# Reading a nanobody interface with ZapA, mutation by mutation

The starting design is a 122-residue nanobody (VHH) that rests its three binding loops, CDR1, CDR2 and CDR3, on a helical surface of the cell division protein ZapA from Hyphomicrobiales. All structures and changes in binding described here come from computation, not laboratory measurement.

Target sequence: MAQITVTINGKAFRMACDDGEEDRLMGLGNRFDGWIAELRDAFGEIGDLRLTVMAGIMATDQLAELERKNAELEIELKRLKEAQSQASVSKTRHETEVAEVIDRTAARLEVLSEHLSKTLKPQ

Starting nanobody: QVQLVESGGGSVQAGGSLRLSCAASGSSRTPLIMGWYRQAPGKQRELVAAIVIVRFINYADFVKGRFTISRDNAKNTVYLQMNSLKPEDTAVYYCKALIPPPNPYAPPYPYWGQGTQVTVSS

Computed backbone of the complex, before any changes:
């Protein structure tokens, strides 16, 4: 169990966290504090609570948008995997067809060569 | 690299209108806050209008009712429609955008455009 201090809008908040989470949580706090500072620049002194609520709503919006994008990416990944599977099957079929043509051609050449040996070569 | 490109400035007579645009390029992330600031010669830069990604909007008292800010998140572009322009609106207008950094734990960084001149003659 570890403790950190997160400074938000000039006020310190002590929080307990799991060992190893200190840097990550400090980073999140600094990010949130930066949002509040920029909101204050853009909106003025409308009150600490209101600024914090605005930052929270902004964070919630970003989470919702990322969840939407993630769902879209999962759908696209599934489509690409299906396309890759179809391309692999088609390639294998094509390679098999080429191999069959090569084998058939070789067999016809062997037959022709044998005929030529019987008619053109002396014993 | 992020760049903010302003356009739409120019010269008009008092009572006229201009529409400023500012497009953010070089990042796929949507700006969290976009705004317009202006600076007249010999004066400090001052807020004109700001709009947050969730559509919270603020206008400076001196432009309330005459200007309208809007944004197109698909194009990462903010607009300022300026109506009923007055000679005292003459200034360089700057675009500001707060864009999330690639590192999700880093603080946000505001970017500024180069500015576009607006001149209102009497």
């Amino acid at each position: 169990m570890a403790q950190i201090t997160v400074t938000i809008n000039g006020k310190a908040f002590r929080m307990a966290c799991d060992d190893g989470e200190e840097d990550r949580l400090m980073g999140l706090g600094n990010r949130f504090d930066g949002w509040i500072a920029e909101l204050r620049d853009a909106f003025g002194e409308i009150g600490d609570l209101r600024l914090t609520v605005m930052a929270g709503i902004m964070a919630t919006d970003q989470l919702a948008e990322l969840e939407r994008k993630n769902a879209e990416l999962e759908i696209e990944l599934k489509r690409l995997k299906e396309a890759q599977s179809q391309a692999s099957v088609s390639k294998t079929r094509h390679e098999t067809e080429v191999a069959e043509v090569i084998d058939r051609t070789a067999a016809r050449l062997e037959v022709l060569s044998e005929h030529l040996s019987k008619t053109l070569k002396p014993q | 690299q992020v760049q903010l490109v302003e356009s739409g400035g120019g010269s008009v007579q008092a009572g006229g209108s201009l529409r400023l645009s500012c497009a953010a390029s070089g990042s796929s992330r949507t700006p969290l806050i976009m705004g317009w600031y202006r600076q007249a010669p010999g004066k400090q830069r001052e807020l004109v209008a700001a709009i947050v990604i969730v559509r919270f909007i603020n206008y400076a008292d001196f432009v309330k009712g005459r200007f309208t800010i809007s944004r197109d998140n698909a194009k990462n572009t903010v607009y300022l429609q300026m109506n009923s322009l007055k000679p005292e609106d003459t200034a360089v207008y700057y675009c500001k955008a707060l864009i999330p950094p690639p590192n999700p734990y880093a603080p946000p960084y505001p970017y500024w455009g180069q500015g576009t001149q607006v001149t209102v003659s009497s």

Residues are numbered sequentially along each chain, not by an antibody scheme.

In CDR1, Leu32 lies against ZapA's Trp35, Met58 and Gln62, and Ile33 against its Glu38 and Leu39. CDR2 covers a largely nonpolar patch that includes the target's Ala42, Phe43, Met54, Ile57 and Met58. In CDR3, Lys96 forms salt bridges with ZapA's Glu38 and Asp41, while Tyr105 reaches the target's Arg24 and Leu28. The nanobody's framework joins in through Tyr37, which hydrogen-bonds to the same Asp41.

Each mutation is made in the working design, the best-ranked nanobody so far, and is compared with it.

## p.Pro100Asp

What happens when Pro100 in CDR3 becomes aspartate?

Computed binding goes up. The proline has no steady contact with ZapA, whereas aspartate forms a salt bridge with the target's Arg31 and both hydrogen-bonds to and rests against its Trp35. A small acidic side chain probably suits this pairing of a positive charge and an indole hydrogen-bond donor. Asp100 enters the working design.

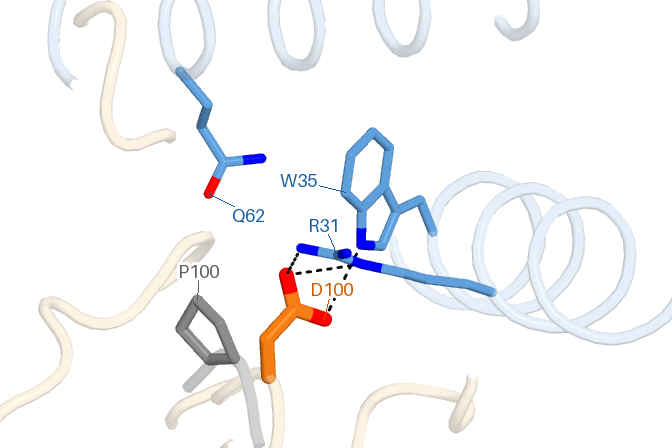
The p.Pro100Asp site, with the old side chain in gray, the new one in orange, and ZapA's Arg31, Trp35 and Gln62 in blue. The close-ups each come from a single predicted structure, whose polar contacts are dashed; a bond that most other predictions lack is treated as absent in the text.

## p.Lys96Tyr

How does the design fare with tyrosine in place of CDR3's Lys96?

It ranks worse, so lysine stays. Salt bridges to ZapA's Glu38 and Asp41 give way to a hydrogen bond with Glu38. The nanobody's Tyr37 also loses its bond to Asp41, and its Pro110 leaves Glu38. A neutral ring seems a poor substitute for a positive charge beside these acids.

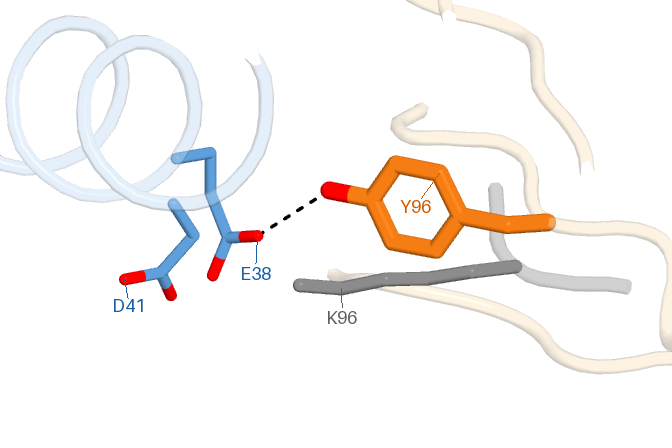
The p.Lys96Tyr site with ZapA's Glu38 and Asp41.

## p.Leu32Phe

What does exchanging Leu32 in CDR1 for phenylalanine do?

The design underperforms in silico and is set aside. Phenylalanine touches the same ZapA residues as leucine, namely Trp35, Met58 and Gln62, so the contacts do not explain the decline.

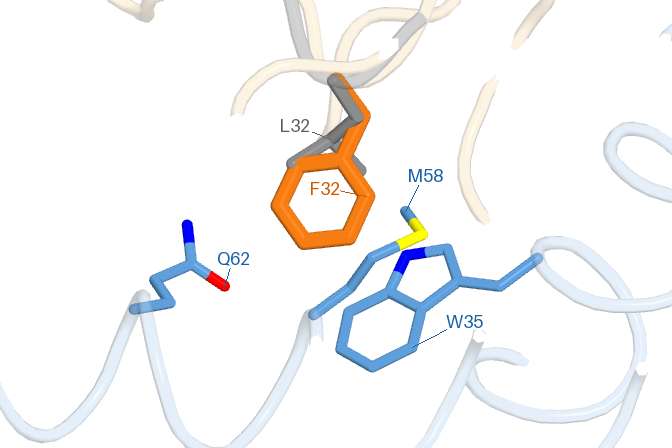
The p.Leu32Phe site with ZapA's Trp35, Met58 and Gln62.

## p.Ile33Thr and p.Pro108Thr

What follows when threonine replaces both Ile33 in CDR1 and Pro108 in CDR3?

Computed binding falls sharply, and neither mutation is kept. Thr33 hydrogen-bonds to ZapA's Glu38 but gives up isoleucine's contact with the target's Leu39. Thr108 only grazes ZapA's Arg31, Gly34 and Trp35, where proline sits closely. New contacts form elsewhere in CDR3, though its Pro110 leaves Glu38. Lost nonpolar packing is a plausible cause, but the cost cannot be divided between the mutations.

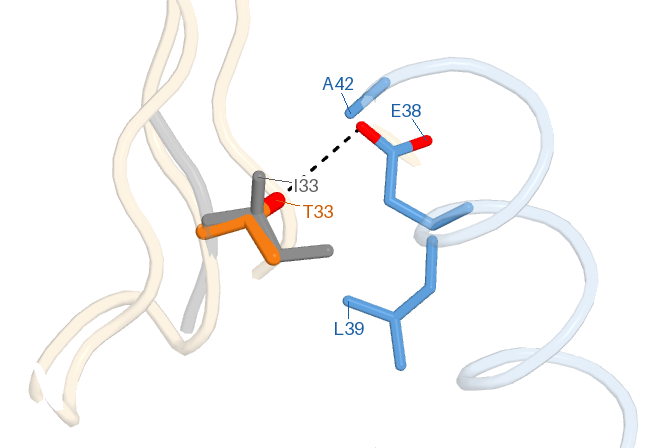
The p.Ile33Thr site with ZapA's Glu38, Leu39 and Ala42.

## p.Ala50Pro and p.Ile57Thr

In CDR2, Ala50 becomes proline and Ile57 becomes threonine. How does the pair rank?

It ranks worse and is dropped. Proline keeps alanine's contact with ZapA's Ala42 and extends to its Phe43, which nanobody position 57 only brushes in either form. The nanobody's Leu47 gains contact with Ala42, but its Asn58 loses a hydrogen bond to that residue's backbone. Proline may distort the local backbone, although its effect is not isolated.

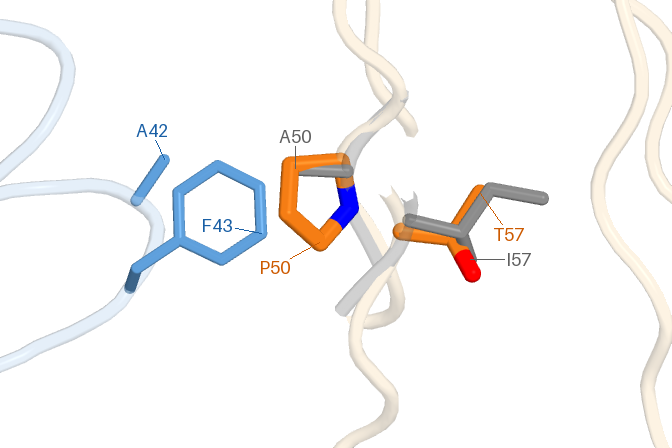
The p.Ala50Pro and p.Ile57Thr sites with ZapA's Ala42 and Phe43.

## p.Asp100Tyr

What is the effect of turning CDR3's Asp100 into tyrosine?

The mutation is predicted to be severely damaging, and aspartate remains. Tyrosine lies against ZapA's Arg31 and Trp35 and hydrogen-bonds to both, but the salt bridge is gone. The nanobody's Tyr105, Pro108 and Pro110 also lose some packing. This suggests that the charge matters, and that a bulky ring may unsettle the rest of the loop.

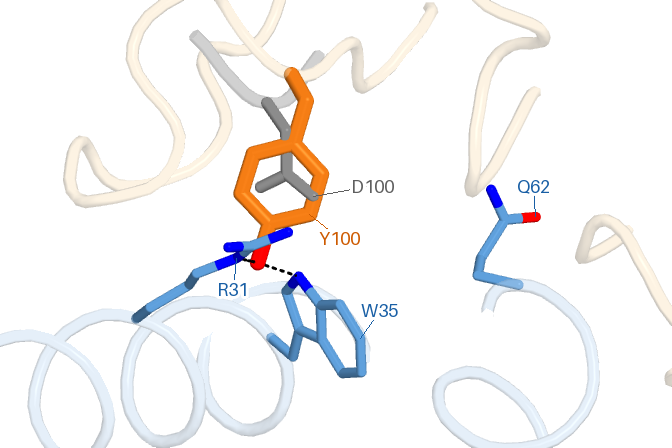
The p.Asp100Tyr site with ZapA's Arg31, Trp35 and Gln62.

## p.Ile33Val and p.Asp100Tyr

What if tyrosine at position 100 comes with valine in place of CDR1's Ile33?

This design ranks far worse than the working design and is discarded. Its position on ZapA cannot be modelled reliably, so the fate of isoleucine's packing and aspartate's salt bridge is unknown. Because the tyrosine alone causes a large computed drop, the result says little about valine.

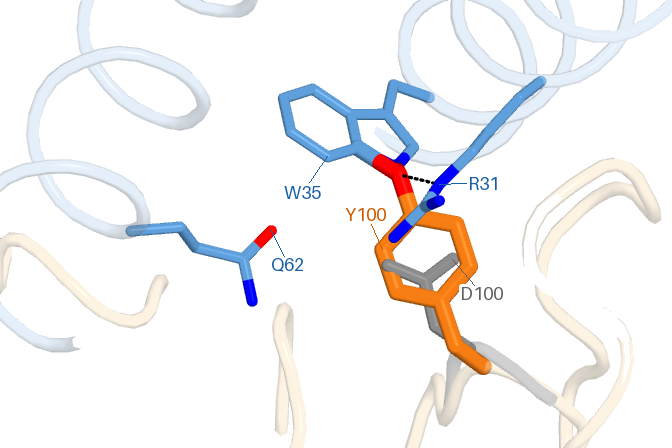
The p.Asp100Tyr site in the paired design, with ZapA's Arg31, Trp35 and Gln62.

## p.Tyr105Arg and p.Pro110Lys

How does the design respond to arginine for Tyr105 and lysine for Pro110, both in CDR3?

Computed binding goes down, so both are left behind. Tyrosine spans ZapA's Arg24, Gly27 and Leu28, while arginine retains only Gly27, perhaps because Arg24 carries the same charge. Lys110 keeps proline's contact with the target's Glu38 and adds a salt bridge to it. Whatever each mutation contributes, the new salt bridge does not carry the pair.

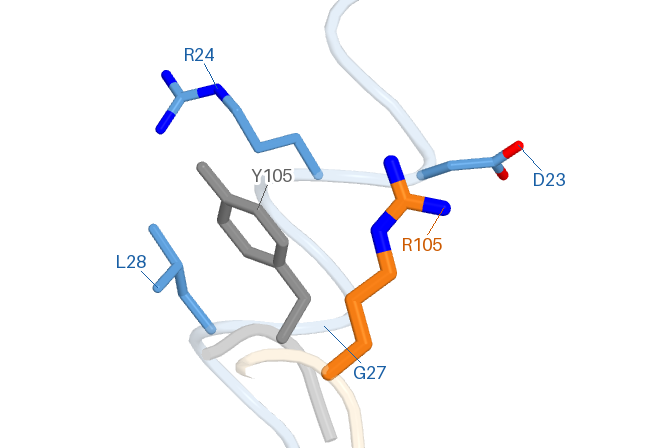
The p.Tyr105Arg site with ZapA's Asp23, Arg24, Gly27 and Leu28.

## p.Ala106Ser

What comes of swapping Ala106 in CDR3 for serine?

The mutation is predicted to be tolerated, with essentially no change in rank. Both side chains merely skim ZapA's Arg31, so the added hydroxyl probably has little to engage. The working design keeps alanine.

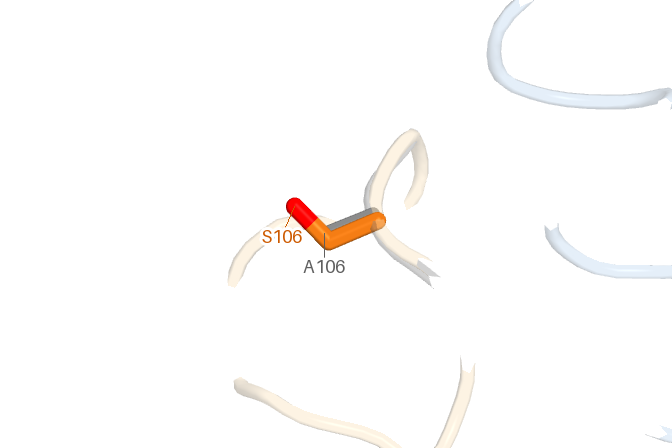
The p.Ala106Ser site, with no ZapA residue near enough to be drawn.

## p.Ile33Ser

How does serine perform in place of Ile33 in CDR1?

It underperforms in silico by a wide margin and is not adopted. Serine touches ZapA's Glu38 and hydrogen-bonds to it, but does not reach its Leu39. The nanobody's Leu32 also loses the target's Gln62, and its Val52 loses the target's Phe43 and Met58. Isoleucine appears to support packing beyond its own position in a way this small polar group cannot.

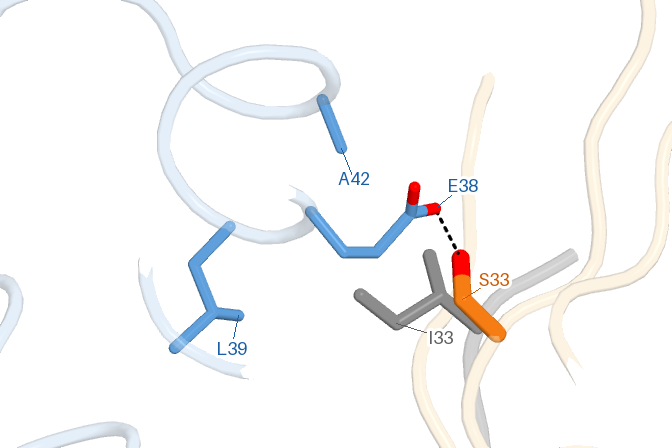
The p.Ile33Ser site with ZapA's Glu38, Leu39 and Ala42.

## p.Phe56Tyr and p.Tyr105Trp

What happens when Phe56 in CDR2 becomes tyrosine and Tyr105 in CDR3 becomes tryptophan?

Computed binding drops steeply, and the original rings stay. Tyr56 still meets ZapA's Phe43 and Met54 but loses its Ile57. Trp105 still meets the target's Arg24 and Leu28 but loses its Gly27. A hydroxyl may be unwelcome in the nonpolar patch, or the indole may fit awkwardly, but these modest contact changes do not fully explain so large a decline.

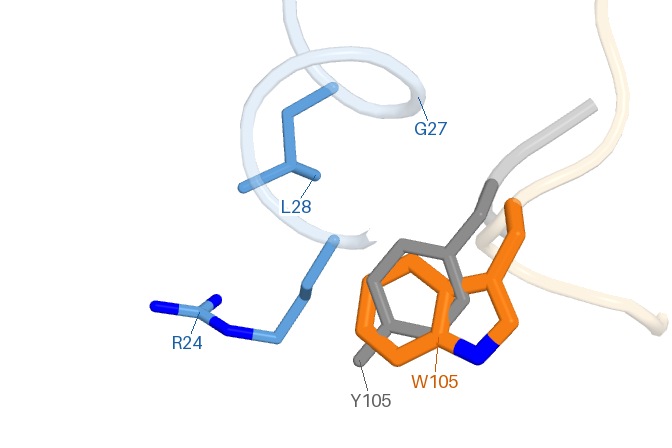
The p.Tyr105Trp site with ZapA's Arg24, Gly27 and Leu28.

## p.Val52Thr and p.Pro110Thr

What follows when threonine replaces both Val52 in CDR2 and Pro110 in CDR3?

The pair outperforms the working design in silico, and both mutations are carried forward with Asp100. Thr52, similar in shape to valine, keeps the contacts with ZapA's Phe43 and Met58. Thr110 hardly reaches the target's Glu38, on which proline rests.

Elsewhere, the nanobody's Ile33, Leu47 and Lys96 gain packing against ZapA's Met58, Ala42 and Glu38, respectively, while its Tyr105 leaves the target's Gly27. The interface may settle more snugly overall, but neither mutation can be credited alone.

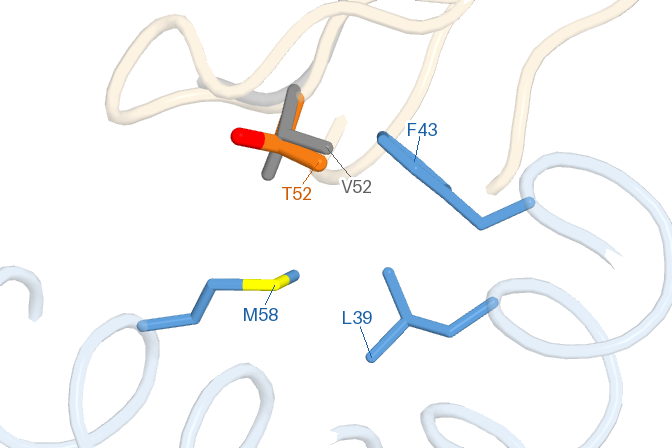
The p.Val52Thr site with ZapA's Leu39, Phe43 and Met58.

## p.Phe56Met

Where does the design rank with methionine instead of CDR2's Phe56?

It ranks about the same, and phenylalanine is retained. The ring touches ZapA's Phe43, Met54 and Ile57, whereas methionine touches its Met54 and Met58. A flexible nonpolar chain apparently finds a comparable fit on this patch, so an aromatic ring seems dispensable.

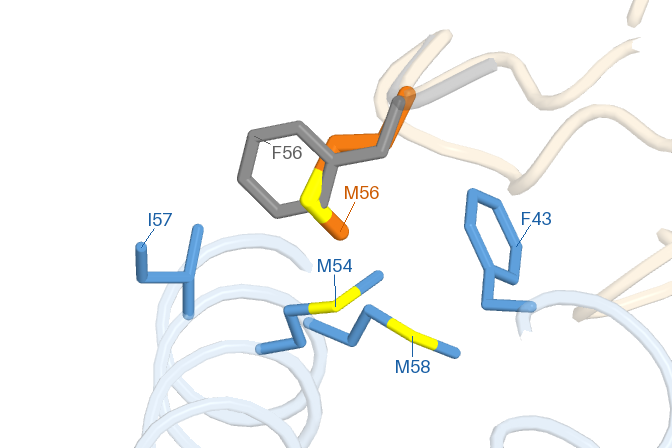
The p.Phe56Met site with ZapA's Phe43, Met54, Ile57 and Met58.

## p.Leu32Thr and p.Asp100Glu

What results from changing Leu32 in CDR1 to threonine and Asp100 in CDR3 to glutamate?

The combination is predicted to be damaging and is not kept. Threonine loses leucine's contact with ZapA's Trp35 and scarcely reaches its Met58 and Gln62. Glutamate preserves the salt bridge to the target's Arg31 and the hydrogen bond to Trp35, though it no longer packs against Arg31. Either the shorter side chain at 32 or the longer acid at 100 could be responsible.

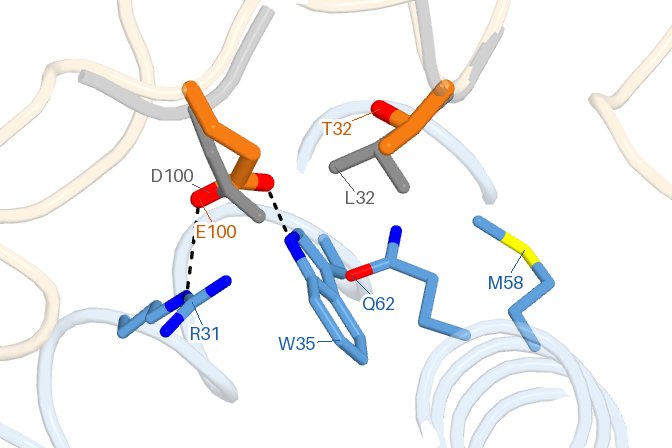
The p.Asp100Glu and p.Leu32Thr sites with ZapA's Arg31, Trp35, Met58 and Gln62.

## p.Pro107Lys

What does lysine do in place of Pro107 in CDR3?

Computed binding holds roughly steady, and proline stays. Proline makes only glancing contact with ZapA's Asn30 and Arg31, while lysine lies against Asn30. That new contact with an uncharged residue seems to add little.

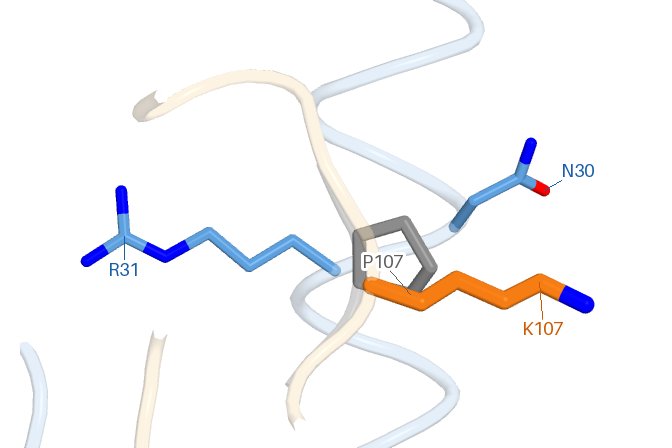
The p.Pro107Lys site with ZapA's Asn30 and Arg31.

## p.Leu98Lys

How does the design fare when CDR3's Leu98 becomes lysine?

It ranks far worse, so leucine remains. Lysine keeps leucine's packing against ZapA's Glu38 and adds a salt bridge. However, the nanobody's Tyr37 loses its hydrogen bond to the target's Asp41, and its Ile33 and Leu47 part from ZapA's Met58 and Ala42. Since the nanobody's Lys96 already pairs with Glu38, another positive charge may disturb more than it adds.

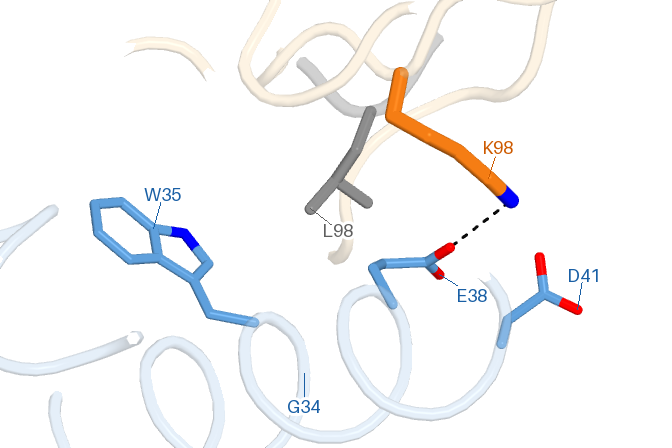
The p.Leu98Lys site with ZapA's Gly34, Trp35, Glu38 and Asp41.

## p.Leu32Ile and p.Pro104Trp

Leu32 in CDR1 becomes isoleucine, and Pro104 in CDR3 becomes tryptophan. What is the effect?

The design underperforms in silico and is set aside. Like leucine, isoleucine touches ZapA's Trp35, Met58 and Gln62. Position 104 trades a backbone hydrogen bond to the target's Arg31 for packing against its Arg24 and Leu28, while the nanobody's Tyr105 loses Leu28. Tryptophan may be displacing its neighbor, though isoleucine's different branching could also matter.

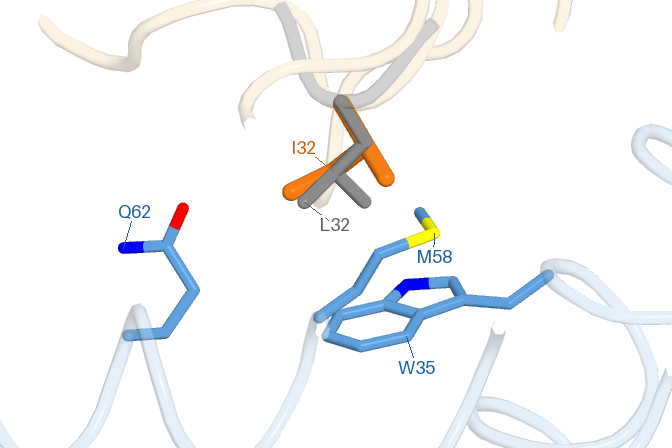
The p.Leu32Ile site with ZapA's Trp35, Met58 and Gln62.

## p.Ile33Gly

What happens when glycine replaces Ile33 in CDR1?

Computed binding goes down, and isoleucine is retained. Isoleucine lies against ZapA's Glu38, Leu39 and Met58, whereas glycine makes no lasting contact. The nanobody's Lys96 and Asp100 also lose packing against the target's Glu38 and Arg31. Lost nonpolar contact is again a likely cause, but size alone cannot explain this position, since serine causes a steeper drop in an earlier working design.

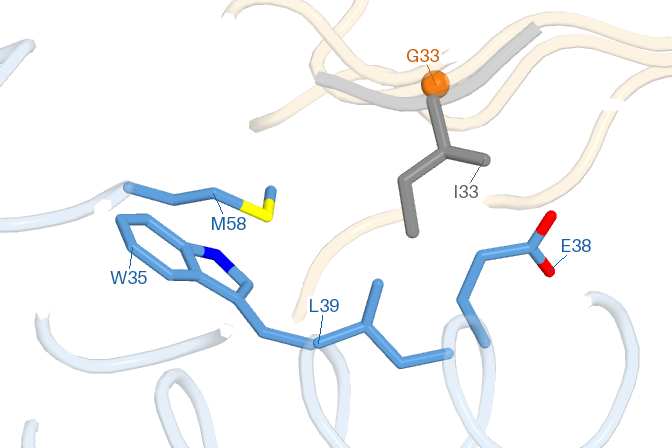
The p.Ile33Gly site with ZapA's Trp35, Glu38, Leu39 and Met58.

## The resulting design

The best design overall carries p.Val52Thr, p.Pro100Asp and p.Pro110Thr. It ranks far better than the starting nanobody, and its interface is predicted with confidence.

Final nanobody: QVQLVESGGGSVQAGGSLRLSCAASGSSRTPLIMGWYRQAPGKQRELVAAITIVRFINYADFVKGRFTISRDNAKNTVYLQMNSLKPEDTAVYYCKALIDPPNPYAPPYTYWGQGTQVTVSS

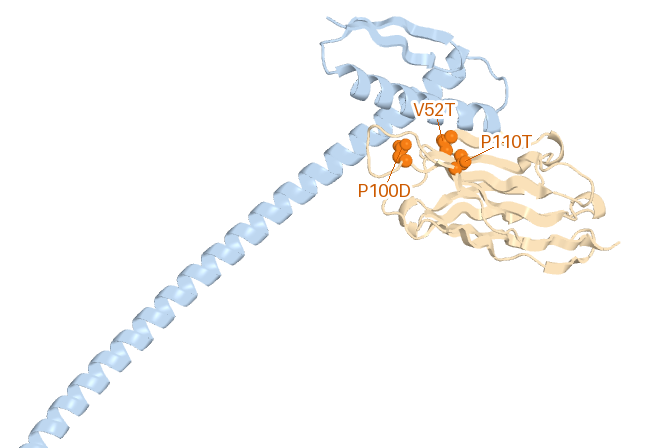
The whole final complex, with ZapA in pale blue, the nanobody in pale orange, and side chains that differ from the start as orange spheres.

## What ZapA wants from a binder

The predictions favor complementary charges in specific places: aspartate at nanobody position 100, facing ZapA's Arg31 and Trp35, and lysine at 96, facing its Glu38 and Asp41. Hydrogen bonds from the nanobody's Tyr37 and Asn58 accompany these, although neither residue is tested directly.

Around them, the predictions favor well-fitted nonpolar side chains on the nanobody: leucine at 32 and 98, isoleucine at 33, and phenylalanine or methionine at 56. Threonines at 52 and 110 are favored as a pair. Pro104, Tyr105 and Pro108 seem worth keeping, though the evidence comes only from paired mutations, while positions 106 and 107 tolerate the substitutions tried.

The predictions argue against tyrosine at 96 or 100, serine or glycine at 33, phenylalanine at 32 and lysine at 98. On this surface, they favor preserving the existing packing over adding a hydrogen bond or salt bridge at its expense.